The target was an Hpt domain-containing protein from a Bdellovibrionales bacterium.

Target sequence: MGDRLSFDRESFMSLIEGDKELFLSLLSLFEDDWPQLVEKIRTGLQKGDKQTVEAMAHRLKGNLRNFYANQAAQLAQQLEDSGKKGELDGKEPILNDLVVLLNQVQADLRLFLKEMN

Starting minibinder sequence: SKEEREERKKRLKEMLKEYIKEIEEASDDEIKDIVEDMLDFLDDMLEEAEEAEGEEGAKSDALNLLFIREYAEKIYRKGKGSSLEPILSVLFN

Folding the sequences together gives this model.
């Protein structure tokens, strides 16, 4: 019950200190950026491009940690590690799970922004 | 260009390491001046990232810079009571 949230609201609010304009800017950039990162990771997994998988997963992990979305960041970490080790076979299900969490994070961030009156 | 982006990222990392060292060594009275310089530098980097809009990685760079800038703003407002770890985490991710 208490672990339903895709990101730590209290930690993120403490960072932005109620600045709604900053929140909108961060969220807009995140929404525009993460789909491209996912597609580059997917293509990298399919083509064996370990450097792209590592680099794109690293960027996505960093963004998710800044939003305090630690569950999604853990999956990004696994993909980054896979790229670093060059162990890419069978990793697309991890990416698919990450996409589910990314959509949840985005939706929950939108709800939180709406709640901030 | 790709070379210009990598040079900007290298310069960002080097300058942030120096600011962090200065903040760690600074007294409470010195911190606001250091962070004001850091914020000015970050604003310059954001302007460069905005001018690179459309290039690969530009949106990720701008997002990272905005987070780093917000962590710096917290240090400005709260002094050494604020942790430097969030800036270090973004810098070395």
């Amino acid at each position: 019950m208490g672990d339903r949230l895709s990101f730590d609201r209290e930690s993120f609010m403490s960072l932005i200190e109620g600045d709604k304009e900053l929140f909108l800017s961060l969220l807009s950039l995140f929404e525009d950026d993460w789909p491209q990162l996912v597609e580059k990771i997917r293509t990298g997994l399919q083509k064996g491009d370990k450097q792209t998988v590592e680099a794109m997963a690293h960027r996505l992990k960093g963004n998710l940690r800044n939003f305090y979305a630690n569950q999604a960041a853990q999956l990004a970490q696994q993909l980054e590690d896979s790229g670093k080790k060059g162990e890419l076979d069978g990793k697309e299900p991890i990416l698919n799970d990450l996409v589910v969490l990314l959509n949840q994070v985005q939706a929950d961030l939108r709800l939180f922004l709406k709640e901030m009156n | 260009s790709k070379e210009e982006r990598e040079e900007r990222k290298k310069r960002l990392k080097e300058m942030l390491k120096e600011y962090i060292k200065e903040i760690e060594e600074a007294s409470d009275d010195e911190i606001k001046d250091i962070v004001e310089d850091m914020l000015d530098f970050l604003d310059d980097m954001l302007e460069e990232a905005e001018e690179a809009e459309g290039e690969e990685g530009a949106k990720s760079d701008a997002l990272n810079l905005l987070f780093i800038r917000e962590y710096a703003e917290k240090i400005y407002r709260k002094g050494k009571g604020s942790s430097l770890e969030p800036i270090l985490s973004v810098l070395f991710n």

All structures and changes in binding were computed, not measured.

## Variant 1: F67Y

The swap F67Y, in binder helix 3, lowered predicted affinity and was not kept. The phenylalanine had lain against target F12, L15, L26, N66 and F67, whereas the tyrosine variant could not be placed reliably. This largely nonpolar pocket probably accommodated an added hydroxyl poorly.

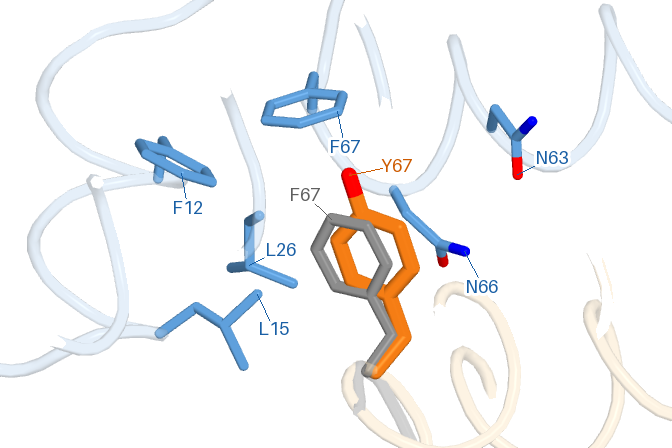
F67Y overlaid on the earlier pose, with the old side chain gray, the new one orange, and target F12, L15, L26, N66 and F67 blue. The close-ups each come from a single predicted structure, whose polar contacts are dashed; the description keeps to bonds found in a majority of the models.

## Variant 2: R5Y and K74N

Pairing R5Y in helix 1 with K74N in helix 3 ranked lower than the starting design. Binder R5 had sat near the like-charged target R59, while K74 had touched target L15 and hydrogen-bonded to the S14 backbone. No dependable pose emerged, so the cost could not be assigned to either swap.

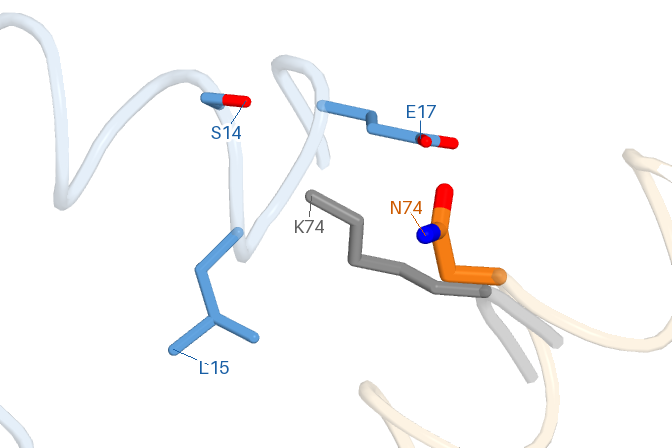
K74N superimposed on the earlier pose, with target S14, L15 and E17.

## Variant 3: L66R and S89T

The calculation disfavored L66R in helix 3 combined with S89T in helix 4. Binder L66 had rested on target L26 and L29, while S89 had no persistent contact. The new binding mode was uncertain, but a charge placed against two leucines was a plausible cause.

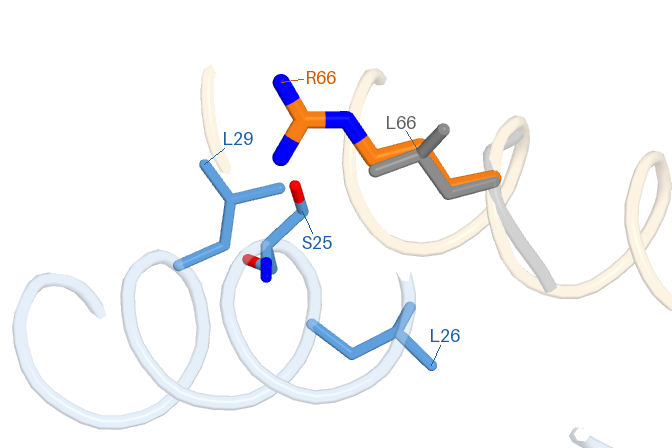
L66R on the earlier pose, beside target S25, L26 and L29.

## Variant 4: A62L

A62L, in helix 3, was predicted to be beneficial and gave the best design so far. Both side chains contacted target L29, which binder K59 now reached as well. The larger leucine probably covered this nonpolar surface more completely.

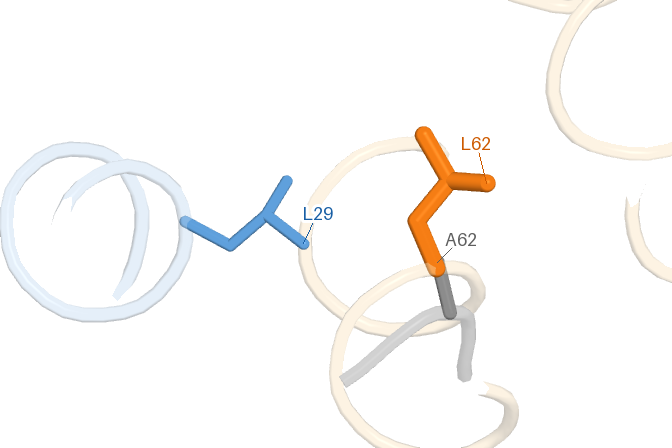
A62L beside target L29.

## Variant 5: S60E and Y71R

With S60E and Y71R in helix 3, predicted affinity was far lower. Binder S60 had only grazed target D33 and R59, and Y71 had contacted target L15 and N66, hydrogen-bonding to the latter. The variant had no reliable pose. Glutamate may have repelled target D33, and arginine may have been a poor partner for L15.

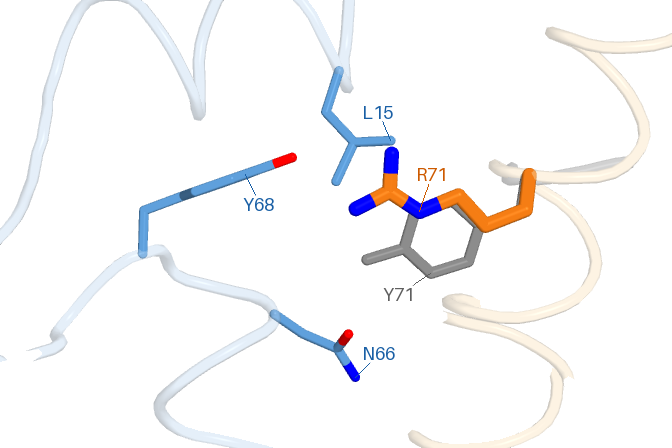
Y71R overlaid on the earlier pose, with target L15, N66 and Y68.

## Variant 6: S60T

S60T alone ranked lower than the best design so far. Where serine had made only glancing contacts, threonine hydrogen-bonded to target D33 and lay against R59, which also gained a salt bridge from binder E56. However, binder Y71 lost its hydrogen bond to target N66. The contacts did not clearly explain the result, although a β-branched residue, which forks next to the backbone, generally fits helices poorly.

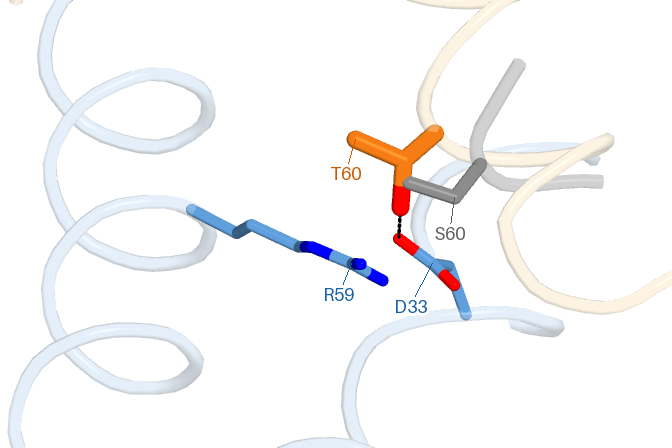
S60T with target D33 and R59.

## Variant 7: S60Q and F92Q

S60Q together with F92Q, in helix 4, was strongly disfavored by the calculation. Both original residues had made only marginal contacts, S60 with target D33 and R59 and F92 with target H58. Those contacts did not account for so large an effect, and the new complex could not be modelled with confidence.

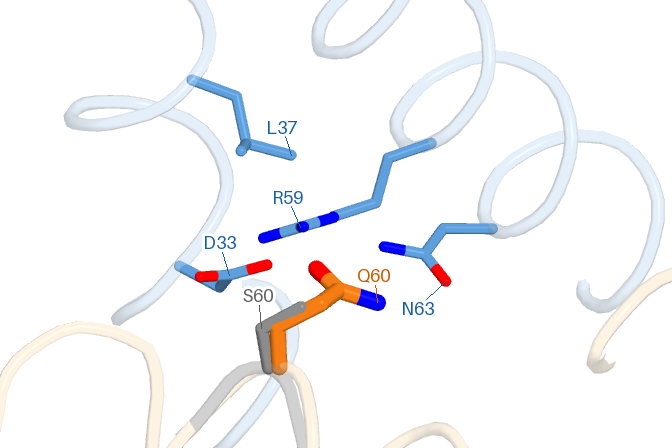
S60Q on the earlier pose, among target D33, L37, R59 and N63.

## Variant 8: S60D, E70A and L84F

The combination of S60D, E70A and L84F was predicted to be deleterious. The aspartate formed a salt bridge with target R59 but sat close to the acidic D33, which may have offset the gain. In helix 3, A70 kept the glutamate's contact with target L15 but not with L22, and binder L63 lost target F30. Position 84, in helix 4, had no lasting contact before or after.

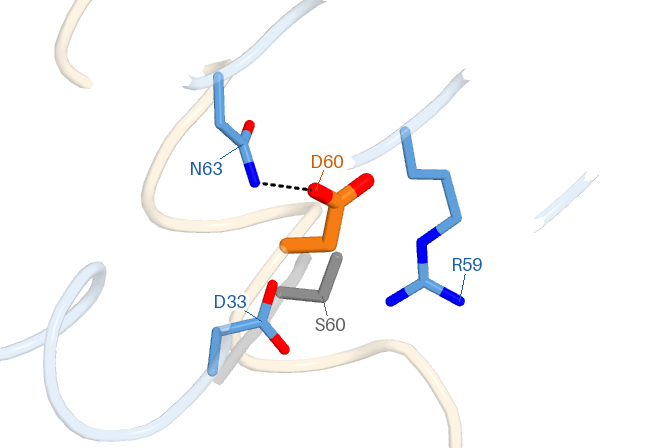
S60D with target D33, R59 and N63.

## Variant 9: S60T, E70G and Y71H

Predicted affinity fell with S60T, E70G and Y71H, leaving A62L as the only retained swap. Threonine again engaged target D33 and R59. Glycine lost target L22 and scarcely reached L15, while histidine kept L15 but lost N66. Binder K59 also lost a salt bridge to target D32. S60T had already been unfavorable alone, and glycine may have loosened the helix.

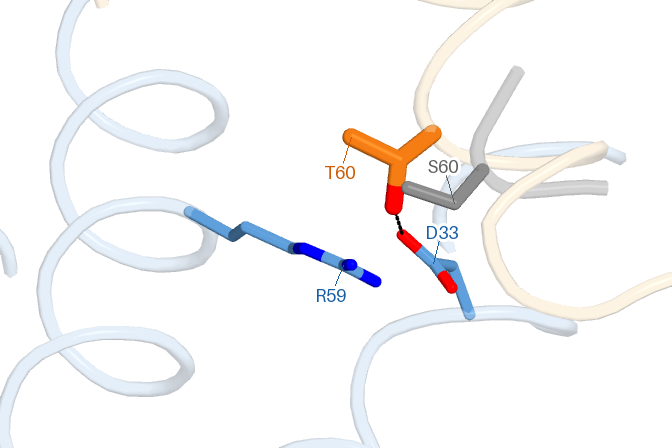
S60T in this variant, beside target D33 and R59.

## Variant 10: E70A, K74V and F92N

The variant carrying E70A, K74V and F92N ranked higher, and all three swaps were carried forward. Alanine gave up target L22 but retained L15, and valine settled against L15 where lysine had only brushed it. Binder N92 replaced a faint contact with target H58 by a backbone hydrogen bond, and binder R77 came to rest against target E17. Compact nonpolar side chains probably suited the surface around target L15, although no swap was isolated.

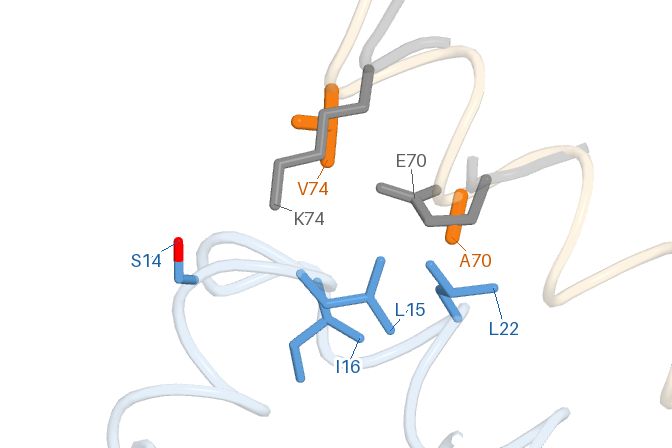
E70A and K74V with target S14, L15, I16 and L22.

## Variant 11: L66I

L66I was predicted to be strongly deleterious relative to the new best design. Leucine had fitted against target S25 and L26, but its isomer yielded no trustworthy pose. Because size and hydrophobicity were nearly unchanged, the result suggested that side-chain shape mattered here.

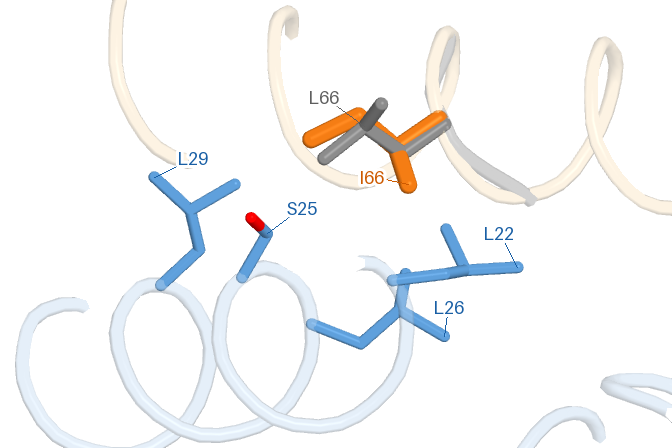
L66I superimposed on the earlier pose, with target L22, S25, L26 and L29.

## Variant 12: F67I

F67I ranked far lower. The ring had contacted target L15, L26, N66 and F67, and without it the binder's placement was uncertain. Together with F67Y, this suggested a pocket suited to a flat, wholly nonpolar ring.

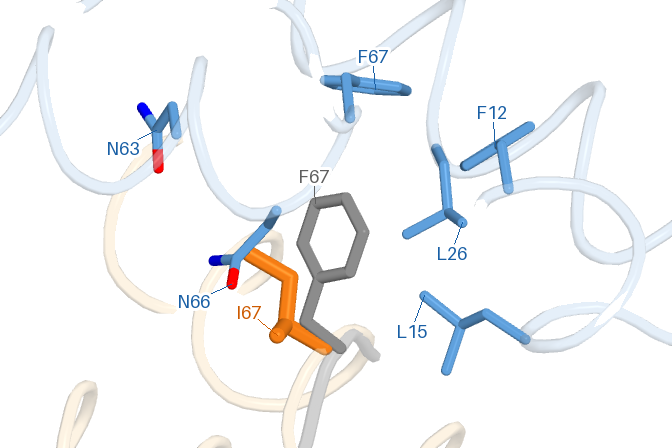
F67I on the earlier pose, among target F12, L15, L26, N66 and F67.

## Variant 13: A70G

The calculation strongly disfavored A70G. Alanine had touched target L15, and the glycine variant had no well-defined pose. Removing the methyl group probably cost both nonpolar contact and helix stability.

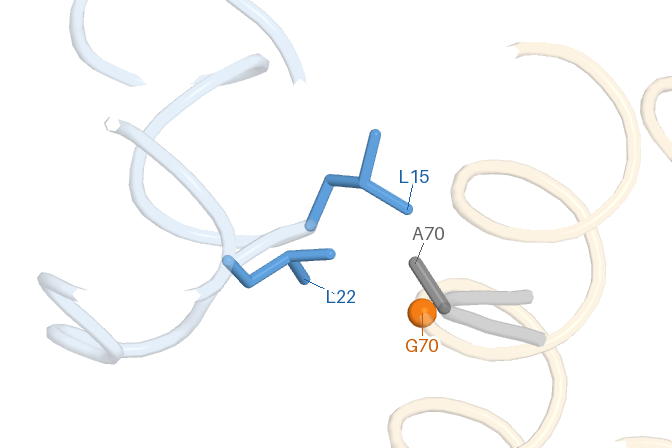
A70G with target L15 and L22.

## Variant 14: K59L and K78H

K59L and K78H, at opposite ends of helix 3, gave far higher predicted affinity, and both entered the best design so far. Binder K59 had contacted target L29 and formed a salt bridge with D32; leucine instead lay against D32 and D33. Binder K78 had barely reached target S14, whereas histidine rested on E17 and hydrogen-bonded to it. Closer fit may have outweighed the lost salt bridge, but the two contributions were not separated.

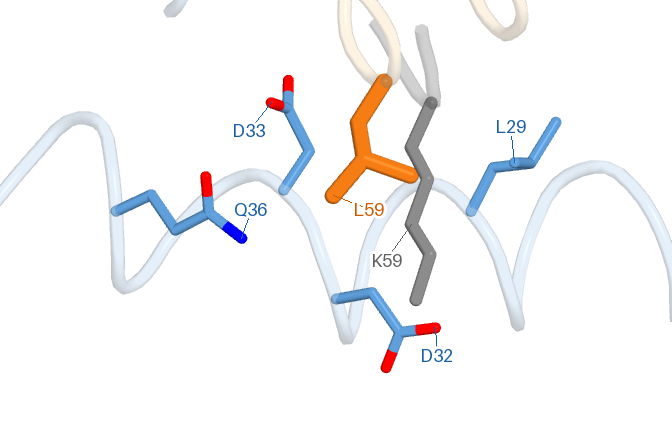
K59L with target L29, D32, D33 and Q36.

## Variant 15: S60D and L66I

Adding S60D and L66I ranked far lower. Binder S60 had by now been hydrogen-bonding to target D33, and L66 had contacted target L22, S25 and L26. No reliable pose was obtained. L66I had been strongly disfavored alone and could have sufficed, though aspartate may also have repelled target D33.

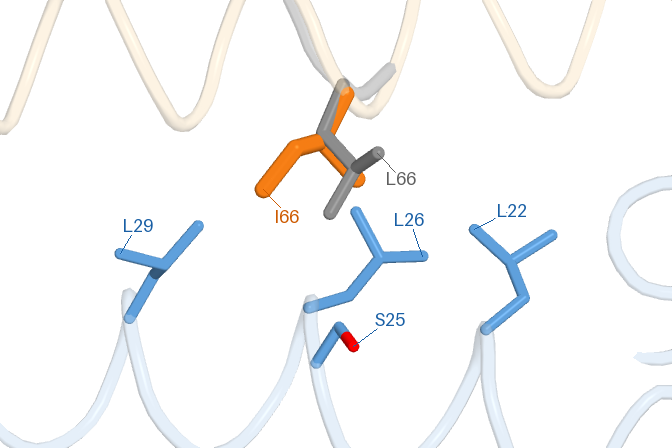
L66I from this variant on the earlier pose, beside target L22, S25, L26 and L29.

## Variant 16: E56S

E56S, in the loop before helix 3, lowered predicted affinity. Glutamate had formed a salt bridge with target K40, which the short, neutral serine hardly reached. Loss of this charge pair was the likely cause.

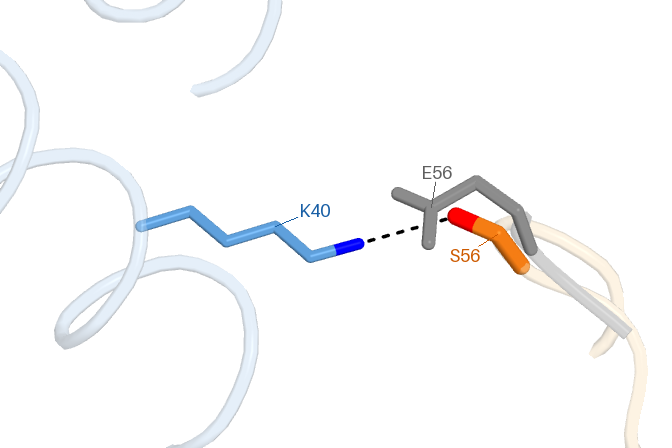
E56S beside target K40.

## Variant 17: L63F, F67L and H78K

Together, L63F, F67L and H78K were predicted to be highly deleterious. Binder L63 had nestled among target L26, L29, F30 and N63, binder F67 had occupied the adjoining pocket, and H78 had hydrogen-bonded to target E17. The variant could not be positioned confidently. Crowding at position 63, underfilling at 67 or a lost hydrogen bond could each have contributed.

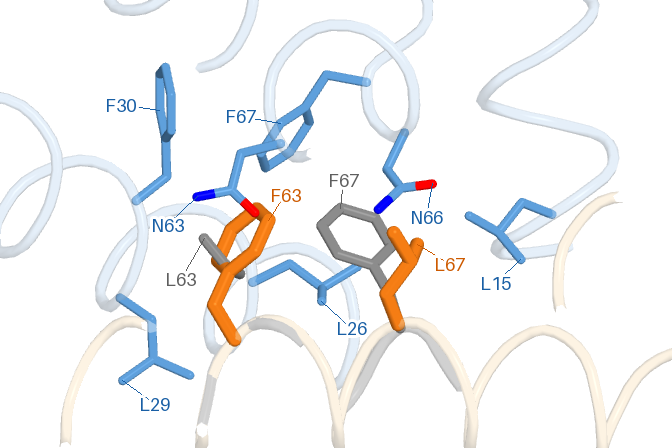
L63F and F67L overlaid on the earlier pose, with target L15, L26, L29, F30, N63, N66 and F67.

## Variant 18: Y71H

On its own, Y71H was favored by the calculation and was kept. Histidine preserved the contact with target L15 but not the hydrogen bond to N66, and binder E56 gained a salt bridge to target R59. The hydrogen bond thus appeared dispensable, though the local contacts did not explain the gain. In variant 9, the accompanying swaps or the different background may have masked a benefit.

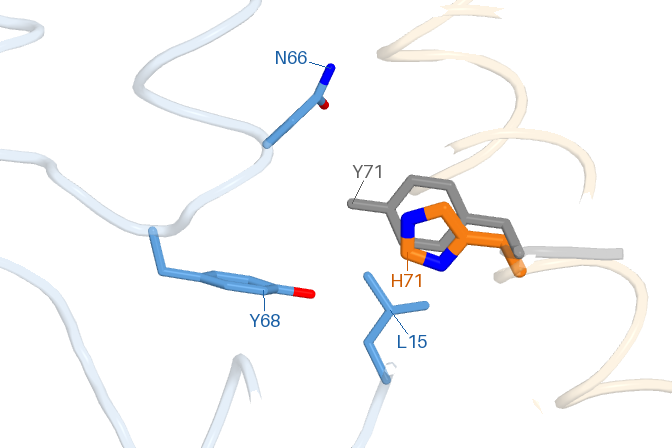
Y71H with target L15, N66 and Y68.

## Variant 19: L16A, S60T and S83H

Predicted affinity dropped sharply with L16A, S60T and S83H, and none was retained. Binder S60 had hydrogen-bonded to target D33, while L16 in helix 1 and S83 in a loop had no sustained target contact. The new pose was unresolved. S60T had been unfavorable before, and L16A might also have weakened the binder's fold.

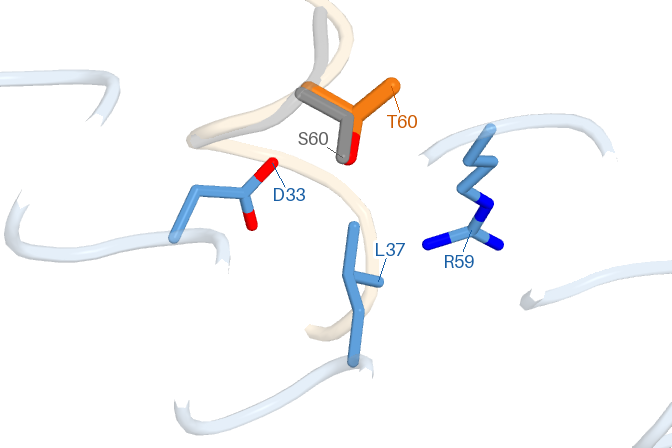
S60T on the earlier pose, with target D33, L37 and R59.

## Final design and target preferences

Variant 18 was the best design overall and ranked far higher than the start. It carried K59L, A62L, E70A, Y71H, K74V, K78H and F92N, and its interface was modelled with confidence.

Final sequence: SKEEREERKKRLKEMLKEYIKEIEEASDDEIKDIVEDMLDFLDDMLEEAEEAEGEEGALSDLLNLLFIRAHAEVIYRHGKGSSLEPILSVLNN

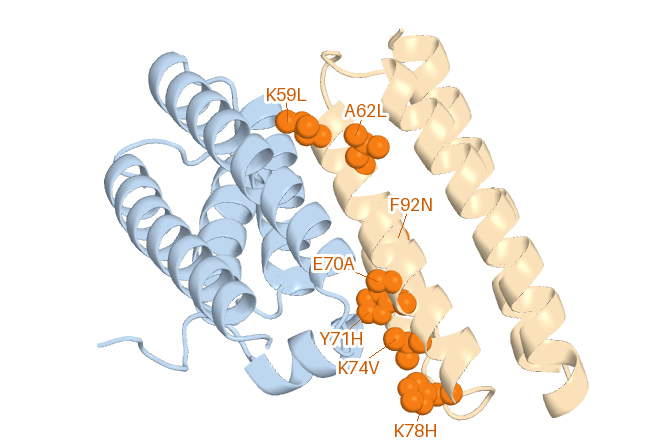
The final complex, with the target pale blue, the binder pale orange and side chains that differ from the start as orange spheres.

The predictions favored a closely fitted nonpolar face on binder helix 3. Leucines at 62, 63 and 66 covered the patch around target L26 and L29, and phenylalanine at 67 sat against target L15, L26, N66 and F67. Around target L15, the preferred binder residues were alanine at 70, histidine at 71 and valine at 74.

Around that face, the calculation favored glutamate at binder 56, facing target K40 and R59, and a small serine at 60, hydrogen-bonded to target D33. Binder R77 and H78 engaged target E17, L59 lay against target D32 and D33, and N92 made a backbone hydrogen bond with target H58. The swaps at 59, 70, 74, 78 and 92 were supported only in combination.

The predictions argued against tyrosine or isoleucine at binder 67, isoleucine or probably a charge at 66, glycine at 70, and loss of the acid at 56. Every variant that replaced binder S60 also ranked lower, even when the replacement added contacts.